# Antibody Fv variants against a Streptosporangiaceae immunity protein

The target was immunity protein 35 of a polymorphic toxin system from Streptosporangiaceae, or possibly one domain of it.

Target sequence: MPATPMRAPDESAARHQRLVRLGLEVSRHRPARLIRRPNGQWALTVGTETVYCAGAEGVYAYVTHHGLILSPANDEGILHAATHLAGGFTR

Starting heavy (HC) and light (LC) chains, each numbered sequentially: VH: QVQLVQSGAEVKKPGSSVKVSCKASGGIYNIYLISWVRQAPGQGLEYLGWIIPALDFAKYNEKFKGRVTITADKSTSTAYMELSSLRSEDTAVYYCARSDVSDYSDSTYMAYWGQGTMVTVSS VL: DVVMTQSPLSLPVTLGQPASISCRSSQSLLKSNGKNDLYWFQQRPGQSPRRLIYKASNRSSGVPDRFSGSGSGTDFTLKISRVEAEDVGVYYCMQSIEHPRTFGQGTKLEIK

Folding the sequences together gives this model.
Amino acid sequence: MPATPMRAPDESAARHQRLVRLGLEVSRHRPARLIRRPNGQWALTVGTETVYCAGAEGVYAYVTHHGLILSPANDEGILHAATHLAGGFTR
Amino acid sequence: QVQLVQSGAEVKKPGSSVKVSCKASGGIYNIYLISWVRQAPGQGLEYLGWIIPALDFAKYNEKFKGRVTITADKSTSTAYMELSSLRSEDTAVYYCARSDVSDYSDSTYMAYWGQGTMVTVSS
Amino acid sequence: DVVMTQSPLSLPVTLGQPASISCRSSQSLLKSNGKNDLYWFQQRPGQSPRRLIYKASNRSSGVPDRFSGSGSGTDFTLKISRVEAEDVGVYYCMQSIEHPRTFGQGTKLEIK
Repeated sequence: MPATPMRAPDESAARHQRLVRLGLEVSRHRPARLIRRPNGQWALTVGTETVYCAGAEGVYAYVTHHGLILSPANDEGILHAATHLAGGFTR
Repeated sequence: QVQLVQSGAEVKKPGSSVKVSCKASGGIYNIYLISWVRQAPGQGLEYLGWIIPALDFAKYNEKFKGRVTITADKSTSTAYMELSSLRSEDTAVYYCARSDVSDYSDSTYMAYWGQGTMVTVSS
Repeated sequence: DVVMTQSPLSLPVTLGQPASISCRSSQSLLKSNGKNDLYWFQQRPGQSPRRLIYKASNRSSGVPDRFSGSGSGTDFTLKISRVEAEDVGVYYCMQSIEHPRTFGQGTKLEIK
């Protein structure tokens, strides 16, 4: 828990943290890089895919630069999105 | 560039419903949040709620619980706000506003506004 | 709900002079990351609102540098260093720290 209770989440931090978690999961299977765009936005690159975390107020999703929604950005969704990004399968 | 174009003015009788549309175009990202705000004549701004169309998820100001429904059609990039059981005090200009919800800095939060839709409720 | 209180509600200003609008919230808008969930909007006569300031102090793109926002916690100020005729309109503060988002009552700026 933060030291100060929050009434609404810090949206940018919430999206960034979720993208970090996805990157860590993908990295177990293949190279993934977290990069910072010139506009300050974080992106996860995996092979030819670029992935963002989008959302607000507790509702977040992983999306590709093509606009494909991979999954909700929650515990179960991380596994689904990572499976897609790792080439569909873990051996 | 981001554009939000709303449907035209409406005149409604008390007890009926109105559905206002907001068509979004432009922008860098496919995932955005549409907020709905209204303004009664000579009055201030009042927040109604929001939707993220791509996720089909909406959240409402409790003041309007049971009367407001916010929906979206992803295929036309259009969000809708429907207000039911209309009363004379619902006479207002209804605005939509857009935020890009993948923006790290939140620099686009309610940065883009539609032109407004006048809804007049009179007998 | 977080109550946003603006003062003054009516602000006649001589062209070319500075203007200052106060906004006070019933709860702190300061997040743990050091940023404040406070926004300023301008509404010119007959127009849609336009966002001027986000996160208390950041100017939106295309907003002249004569507009500035300051403050933290519960007390915030919008300043216009030199009022121009195009600045006529109503100015609103808004909080986004808590659902639902709420606006101040508005400050009507007029040229004397």

All structures, gains, losses and ties described here were computed, not measured.

## Round 1: HC D106Y

With HC D106Y, the binder was predicted to bind far worse than the starting design, the initial reference. In CDR-H3, HC Asp106 had formed a salt bridge with target Arg15 and a hydrogen bond with target Ser12, despite lying near target Asp10. The variant could not be placed reliably, but losing the charge pair was a plausible cause.

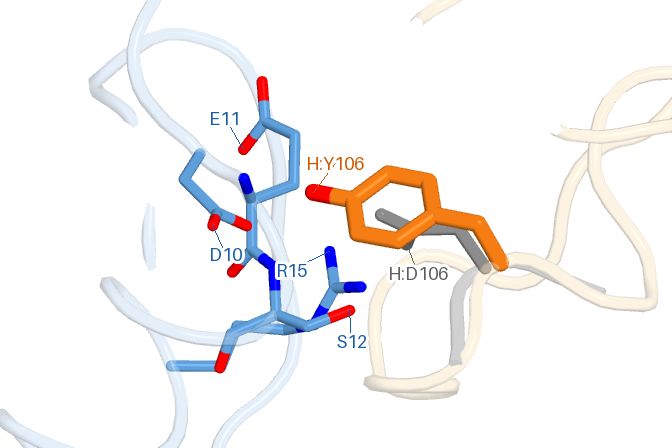
HC D106Y overlaid on the earlier pose, with the old side chain gray, the new one orange, and target Asp10, Ser12 and Arg15 blue. The close-ups each come from a single predicted structure, whose polar contacts are dashed; the discussion ignores those that don't recur across predictions.

## Round 2: HC Y104D

When introduced, HC Y104D impaired predicted binding. This CDR-H3 tyrosine had rested against target Ser12, Arg36, Gly40 and Trp42. Aspartate offers less packing surface, but its position was too uncertain to confirm that explanation.

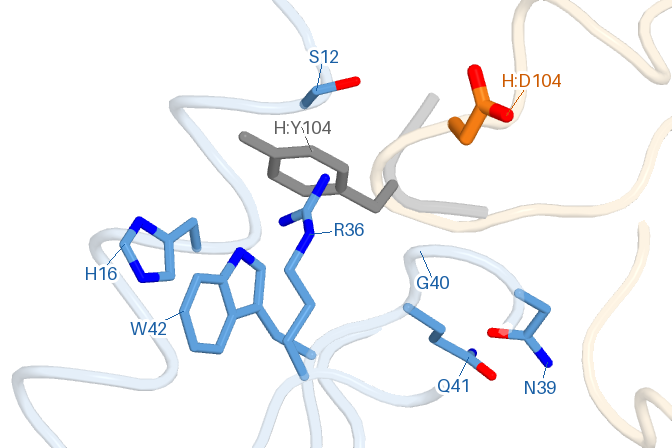
HC Y104D beside target Ser12, Arg36, Gly40 and Trp42.

## Round 3: HC V101S

The binder bearing HC V101S fell far below the reference in the predictions. HC Val101, in CDR-H3, had hydrogen-bonded to target Arg15 through its backbone. Serine could do likewise, and with no dependable model of the variant, the loss went unexplained.

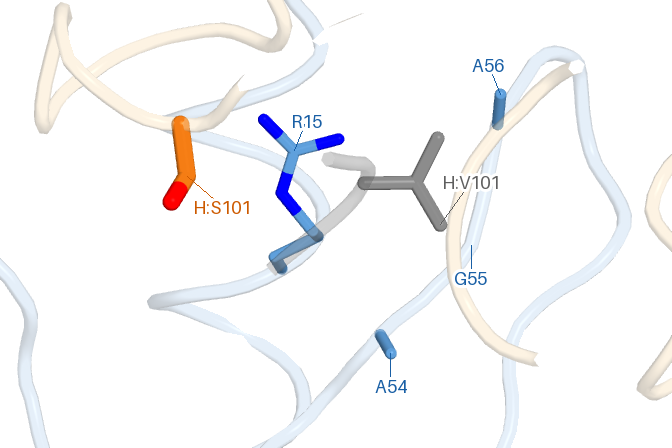
HC V101S overlaid on the earlier pose, near target Arg15, Gly55 and Ala56.

## Round 4: HC L33R, L55I and F57Y

The computed verdict on HC L33R, L55I and F57Y was reduced binding. HC Leu33 in CDR-H1 had grazed target Ala56, while HC Leu55 and Phe57 in CDR-H2 had covered target Ala61 and Val59, respectively. These nonpolar contacts may have been disturbed, but no clear pose emerged and no single edit could be blamed.

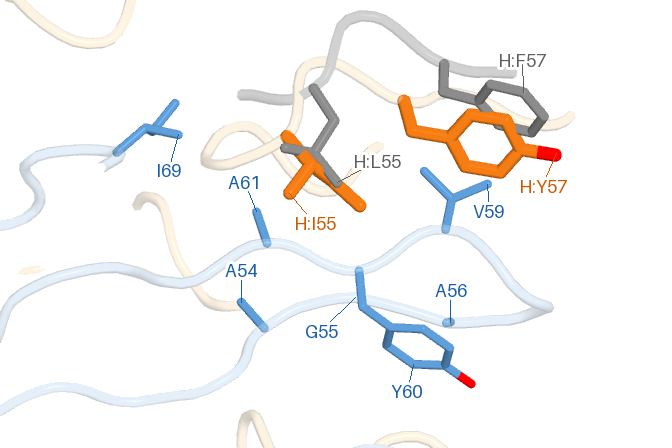
HC L55I and F57Y beside target Val59, Tyr60 and Ala61.

## Round 5: HC D103L and LC S28R

Following HC D103L and LC S28R, the complex was predicted to be more stable, and this variant became the reference. In CDR-H3, HC Asp103 had made a backbone hydrogen bond to target Arg15; leucine instead brushed target Arg15, Cys53 and Ala54. LC Arg28, in CDR-L1, lightly touched target Thr4 and Arg7, where serine had lacked a steady contact.

The pose shifted too. HC Tyr104 met target Tyr52, and HC Ser105 and Tyr109 gained hydrogen bonds as other CDR-H3 residues lost theirs. This round could not separate the two edits.

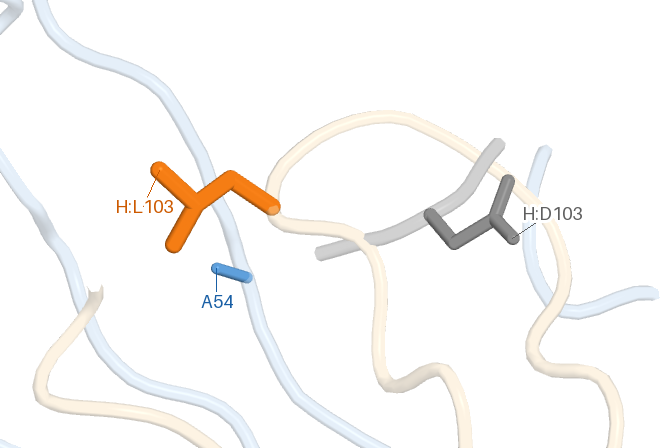
HC D103L near target Ala54, with the old binder overlaid on the new pose.

## Round 6: LC K31G

With LC K31G, the binder was expected to bind worse. The CDR-L1 lysine had skimmed target Ala8 through Glu11, whereas glycine grazed target Arg7 and Asp10. LC Ser32 gained a hydrogen bond to target Asp10, but LC Asn33 lost its packing there. Removing a positive charge beside acidic residues may have contributed.

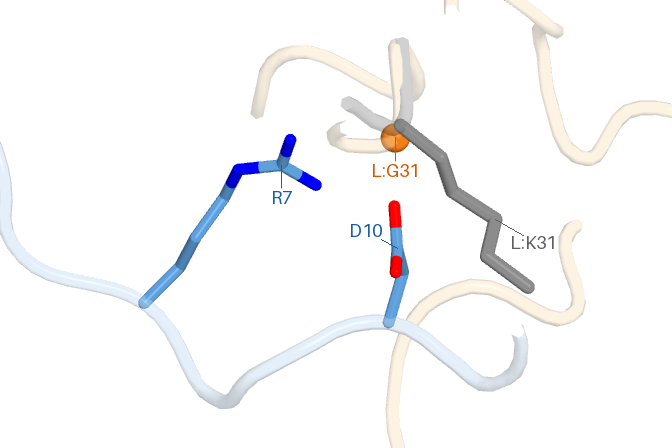
LC K31G near target Arg7 and Asp10, with the old binder overlaid on the new pose.

## Round 7: HC F57A, HC S99R and LC R28S

Introduced together, HC F57A, HC S99R and LC R28S improved predicted binding and were carried forward. HC Ser99 in CDR-H3 had had no regular partner; arginine formed a salt bridge with target Glu11, although it also approached the positive target Arg15. HC Ala57 kept phenylalanine's contact with target Val59, and the restored LC Ser28 still grazed target Arg7. The new charge pair may have helped, but it was not tested alone.

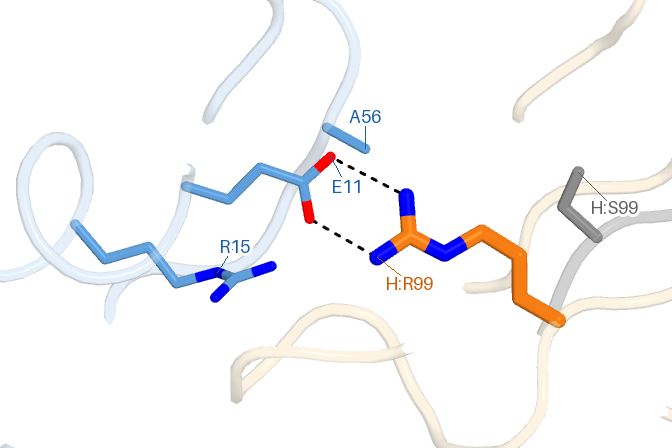
HC S99R beside target Glu11, Arg15 and Ala56.

## Round 8: HC L33I

The binder bearing HC L33I was predicted to underperform the reference. Both isomers only brushed target Ala56 and Glu57, so direct contacts explained little. The cost may have been indirect: HC Ile52 lost its packing against target Ala56, and HC Ser105 its backbone bond to target Arg15.

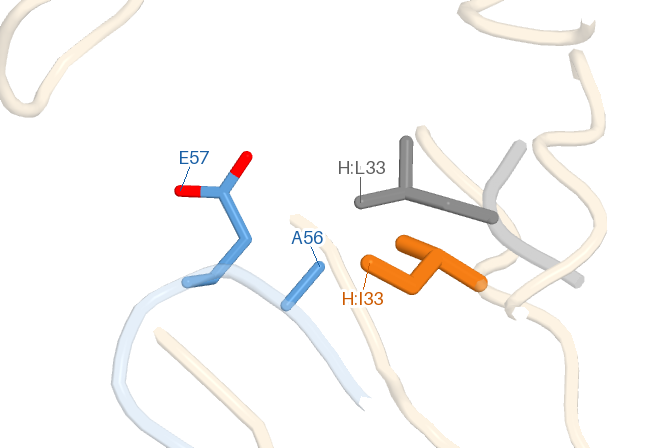
HC L33I beside target Ala56 and Glu57.

## Round 9: HC S102F

The computed verdict on HC S102F was greatly improved binding, making this variant the reference. The CDR-H3 serine had held no lasting contact. Phenylalanine lay against target Tyr52 and Val63, and its backbone hydrogen-bonded to target Arg15, as did that of HC Val101. Covering this hydrophobic patch and reseating the loop probably both contributed.

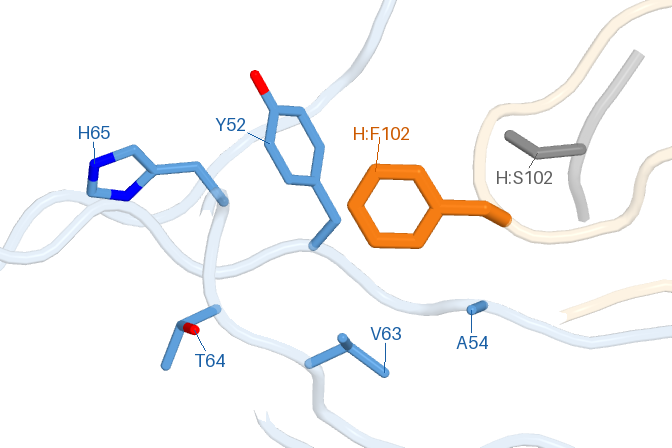
HC S102F beside target Tyr52, Ala54 and Val63.

## Round 10: HC L55W and R99Q

Following HC L55W and R99Q, the modelled complex was less stable. HC Leu55 had contacted target Val59 and Tyr60; tryptophan spread over target Ala54, Gly55, Tyr60 and Ala61, while neighbouring HC Ile52 and Ala57 lost contacts. HC Gln99 gave up the salt bridge to target Glu11. Either crowding or the missing charge could have been responsible.

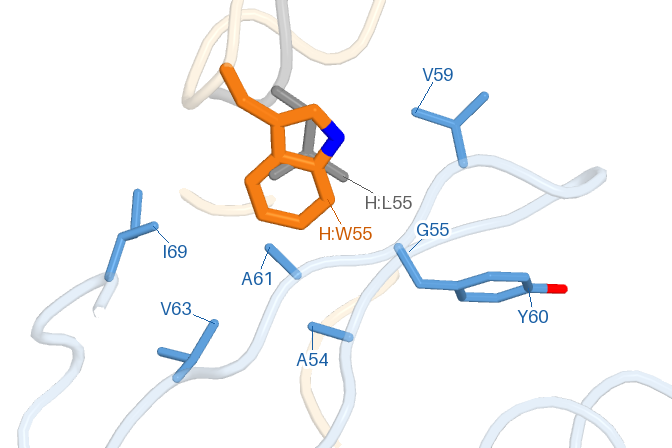
HC L55W beside target Ala54, Gly55, Val59, Tyr60 and Ala61.

## Round 11: HC Y29W, I31R and Y104N

With HC Y29W, I31R and Y104N, the binder was predicted to bind far worse. In CDR-H1, HC Tyr29 had lain along target His65 to Gly67, and HC Ile31 against target Ala54, Val63 and Ile69; neither replacement held a contact. HC Asn104 stayed against target Ser12 and Arg15 but lost tyrosine's contacts with target Glu11 and Gln41. Arginine seemed poorly suited to the nonpolar patch, though its share was not isolated.

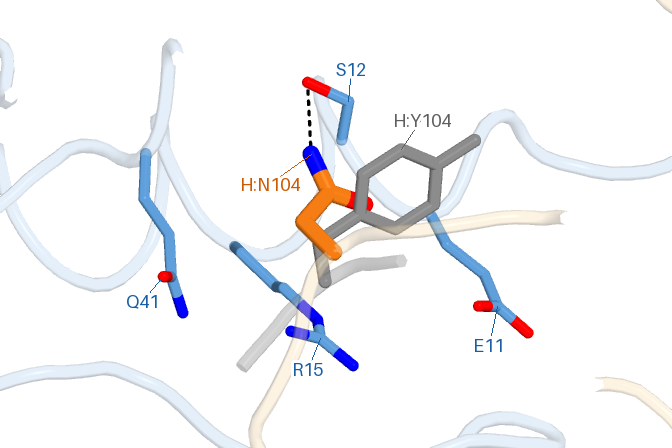
HC Y104N beside target Glu11, Ser12, Arg15 and Gln41.

## Round 12: HC L103D

Introduced alone, the reversion HC L103D impaired predicted binding. Leucine had nestled against target Gln41 and Tyr52. Aspartate left that tyrosine and formed a salt bridge with target Arg15, while the pose shifted and HC Tyr29 lost contacts. Nonpolar packing appeared more valuable here than an added charge pair.

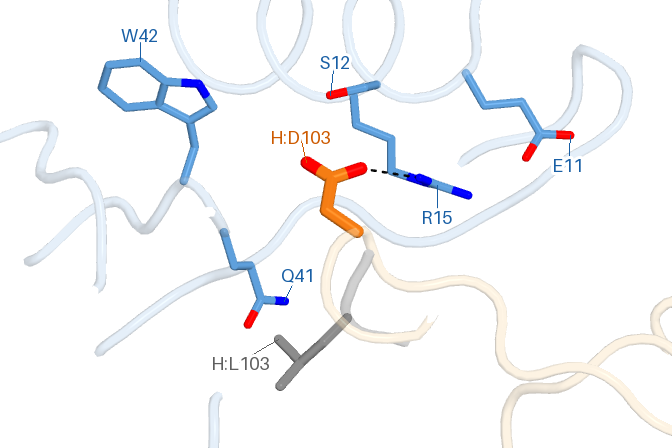
HC L103D near target Ser12, Arg15 and Gln41, with the old binder overlaid on the new pose.

## Round 13: HC L103D, HC Y104D and LC I97L

The binder bearing HC L103D, HC Y104D and LC I97L trailed the reference in predicted binding. HC Asp103 made only a backbone bond to target Arg15, and HC Asp104 had no consistent partner. In CDR-L3, LC Leu97 met target Arg7 as isoleucine had. Lost CDR-H3 packing was the likelier cause, consistent with round 12.

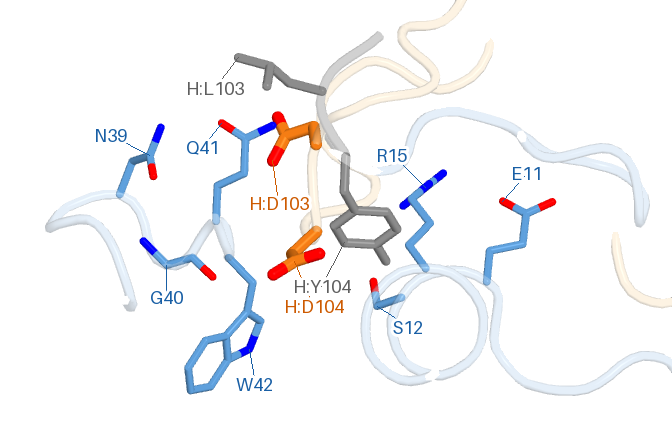
HC L103D and Y104D beside target Ser12, Arg15 and Gln41.

## Round 14: HC F102Q and Y104D

The computed verdict on HC F102Q and Y104D was essentially unchanged binding, and the reference stayed. HC Gln102 left target Tyr52 and only skimmed target Val63 and nearby residues. HC Asp104 kept the backbone bond to target Gln41, adding a hydrogen bond to target Ser12 and a salt bridge with target Arg15. These gains may have offset the lost aromatic packing, or glutamine may itself have been adequate.

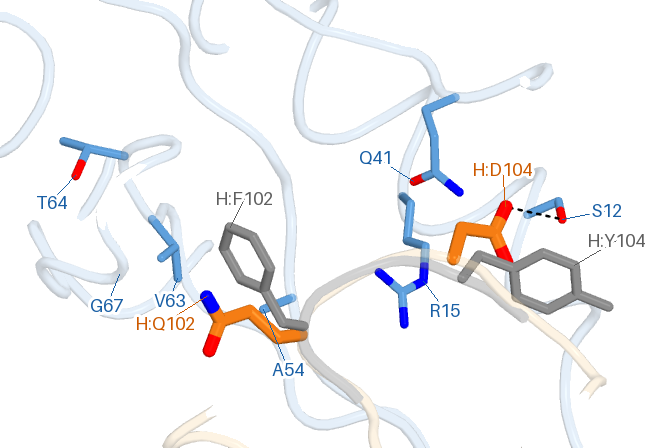
HC F102Q and Y104D beside target Ser12, Arg15, Gln41 and Val63.

## Round 15: HC Y29N

Following HC Y29N, the modelled complex was about equally stable, and the edit was not kept. Asparagine lost tyrosine's hydrogen bond to the target His65 backbone and its packing along target His65 to Gly67. Those contacts were apparently dispensable, perhaps because HC Phe102 now reached target His65.

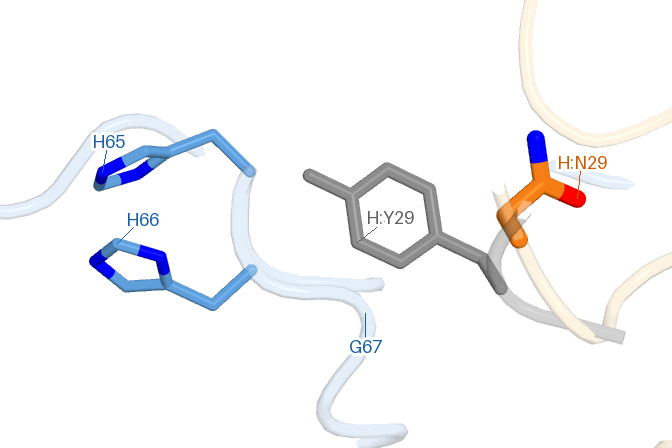
HC Y29N beside target His65, His66 and Gly67.

## Round 16: HC L103D, HC Y104D and LC E98T

With HC L103D, HC Y104D and LC E98T, the binder was expected to bind worse. HC Asp103 paired with target Arg15 and bonded to the target Trp42 backbone, but lost target Tyr52. HC Asp104 touched only target Gly40, and LC Thr98 in CDR-L3 lacked glutamate's salt bridge to target Arg7. Any of these losses could have mattered.

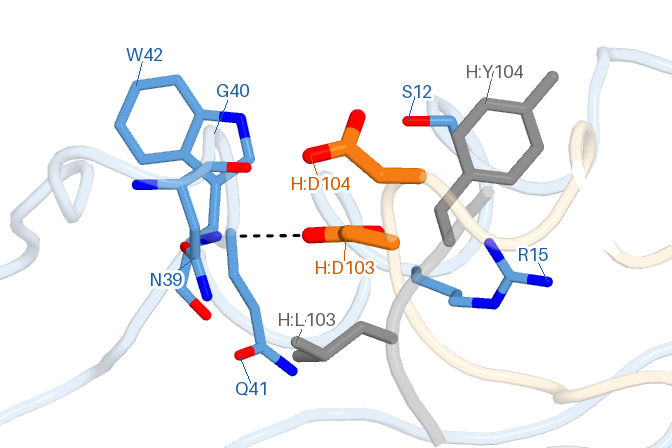
HC L103D and Y104D near target Arg15, Gly40 and Trp42, with the old binder overlaid on the new pose.

## The design with HC F57A, S99R, S102F and D103L

The round 9 variant was the best overall, with a confidently modelled interface and far better predicted binding than the start.

Its sequence: VH: QVQLVQSGAEVKKPGSSVKVSCKASGGIYNIYLISWVRQAPGQGLEYLGWIIPALDAAKYNEKFKGRVTITADKSTSTAYMELSSLRSEDTAVYYCARRDVFLYSDSTYMAYWGQGTMVTVSS VL: DVVMTQSPLSLPVTLGQPASISCRSSQSLLKSNGKNDLYWFQQRPGQSPRRLIYKASNRSSGVPDRFSGSGSGTDFTLKISRVEAEDVGVYYCMQSIEHPRTFGQGTKLEIK

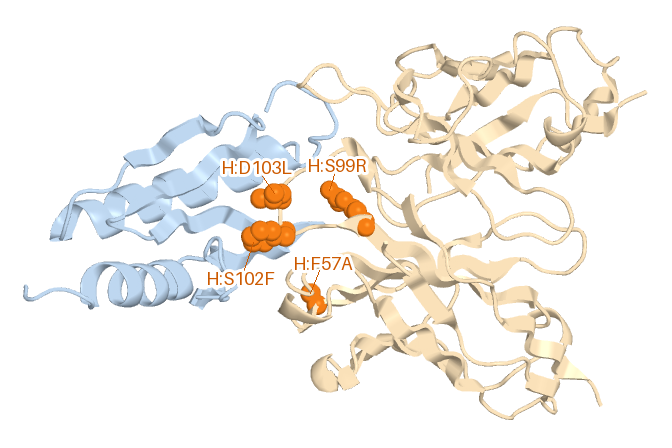
The whole complex, with the target pale blue, the binder pale orange and the changed side chains as orange spheres.

The predictions favored a CDR-H3 that covered target Tyr52 and Val63 with hydrophobic side chains, HC Phe102 and Leu103, while backbone groups held target Arg15. HC Ile31 and Leu55 extended the nonpolar contact. The favored design also paired HC Arg99 with target Glu11, LC Glu98 with target Arg7 and LC Arg101 with target Glu57, though none of these pairs was tested alone.

HC position 29 tolerated asparagine, and alanine sufficed at HC position 57. Tyrosine was the safer choice at HC position 104, where aspartate broke even only alongside HC F102Q. The predictions argued against HC L103D, HC L33I and LC K31G, and strongly against HC V101S and D106Y in the starting design. Overall, they favored preserving hydrophobic packing over trading it for an extra salt bridge.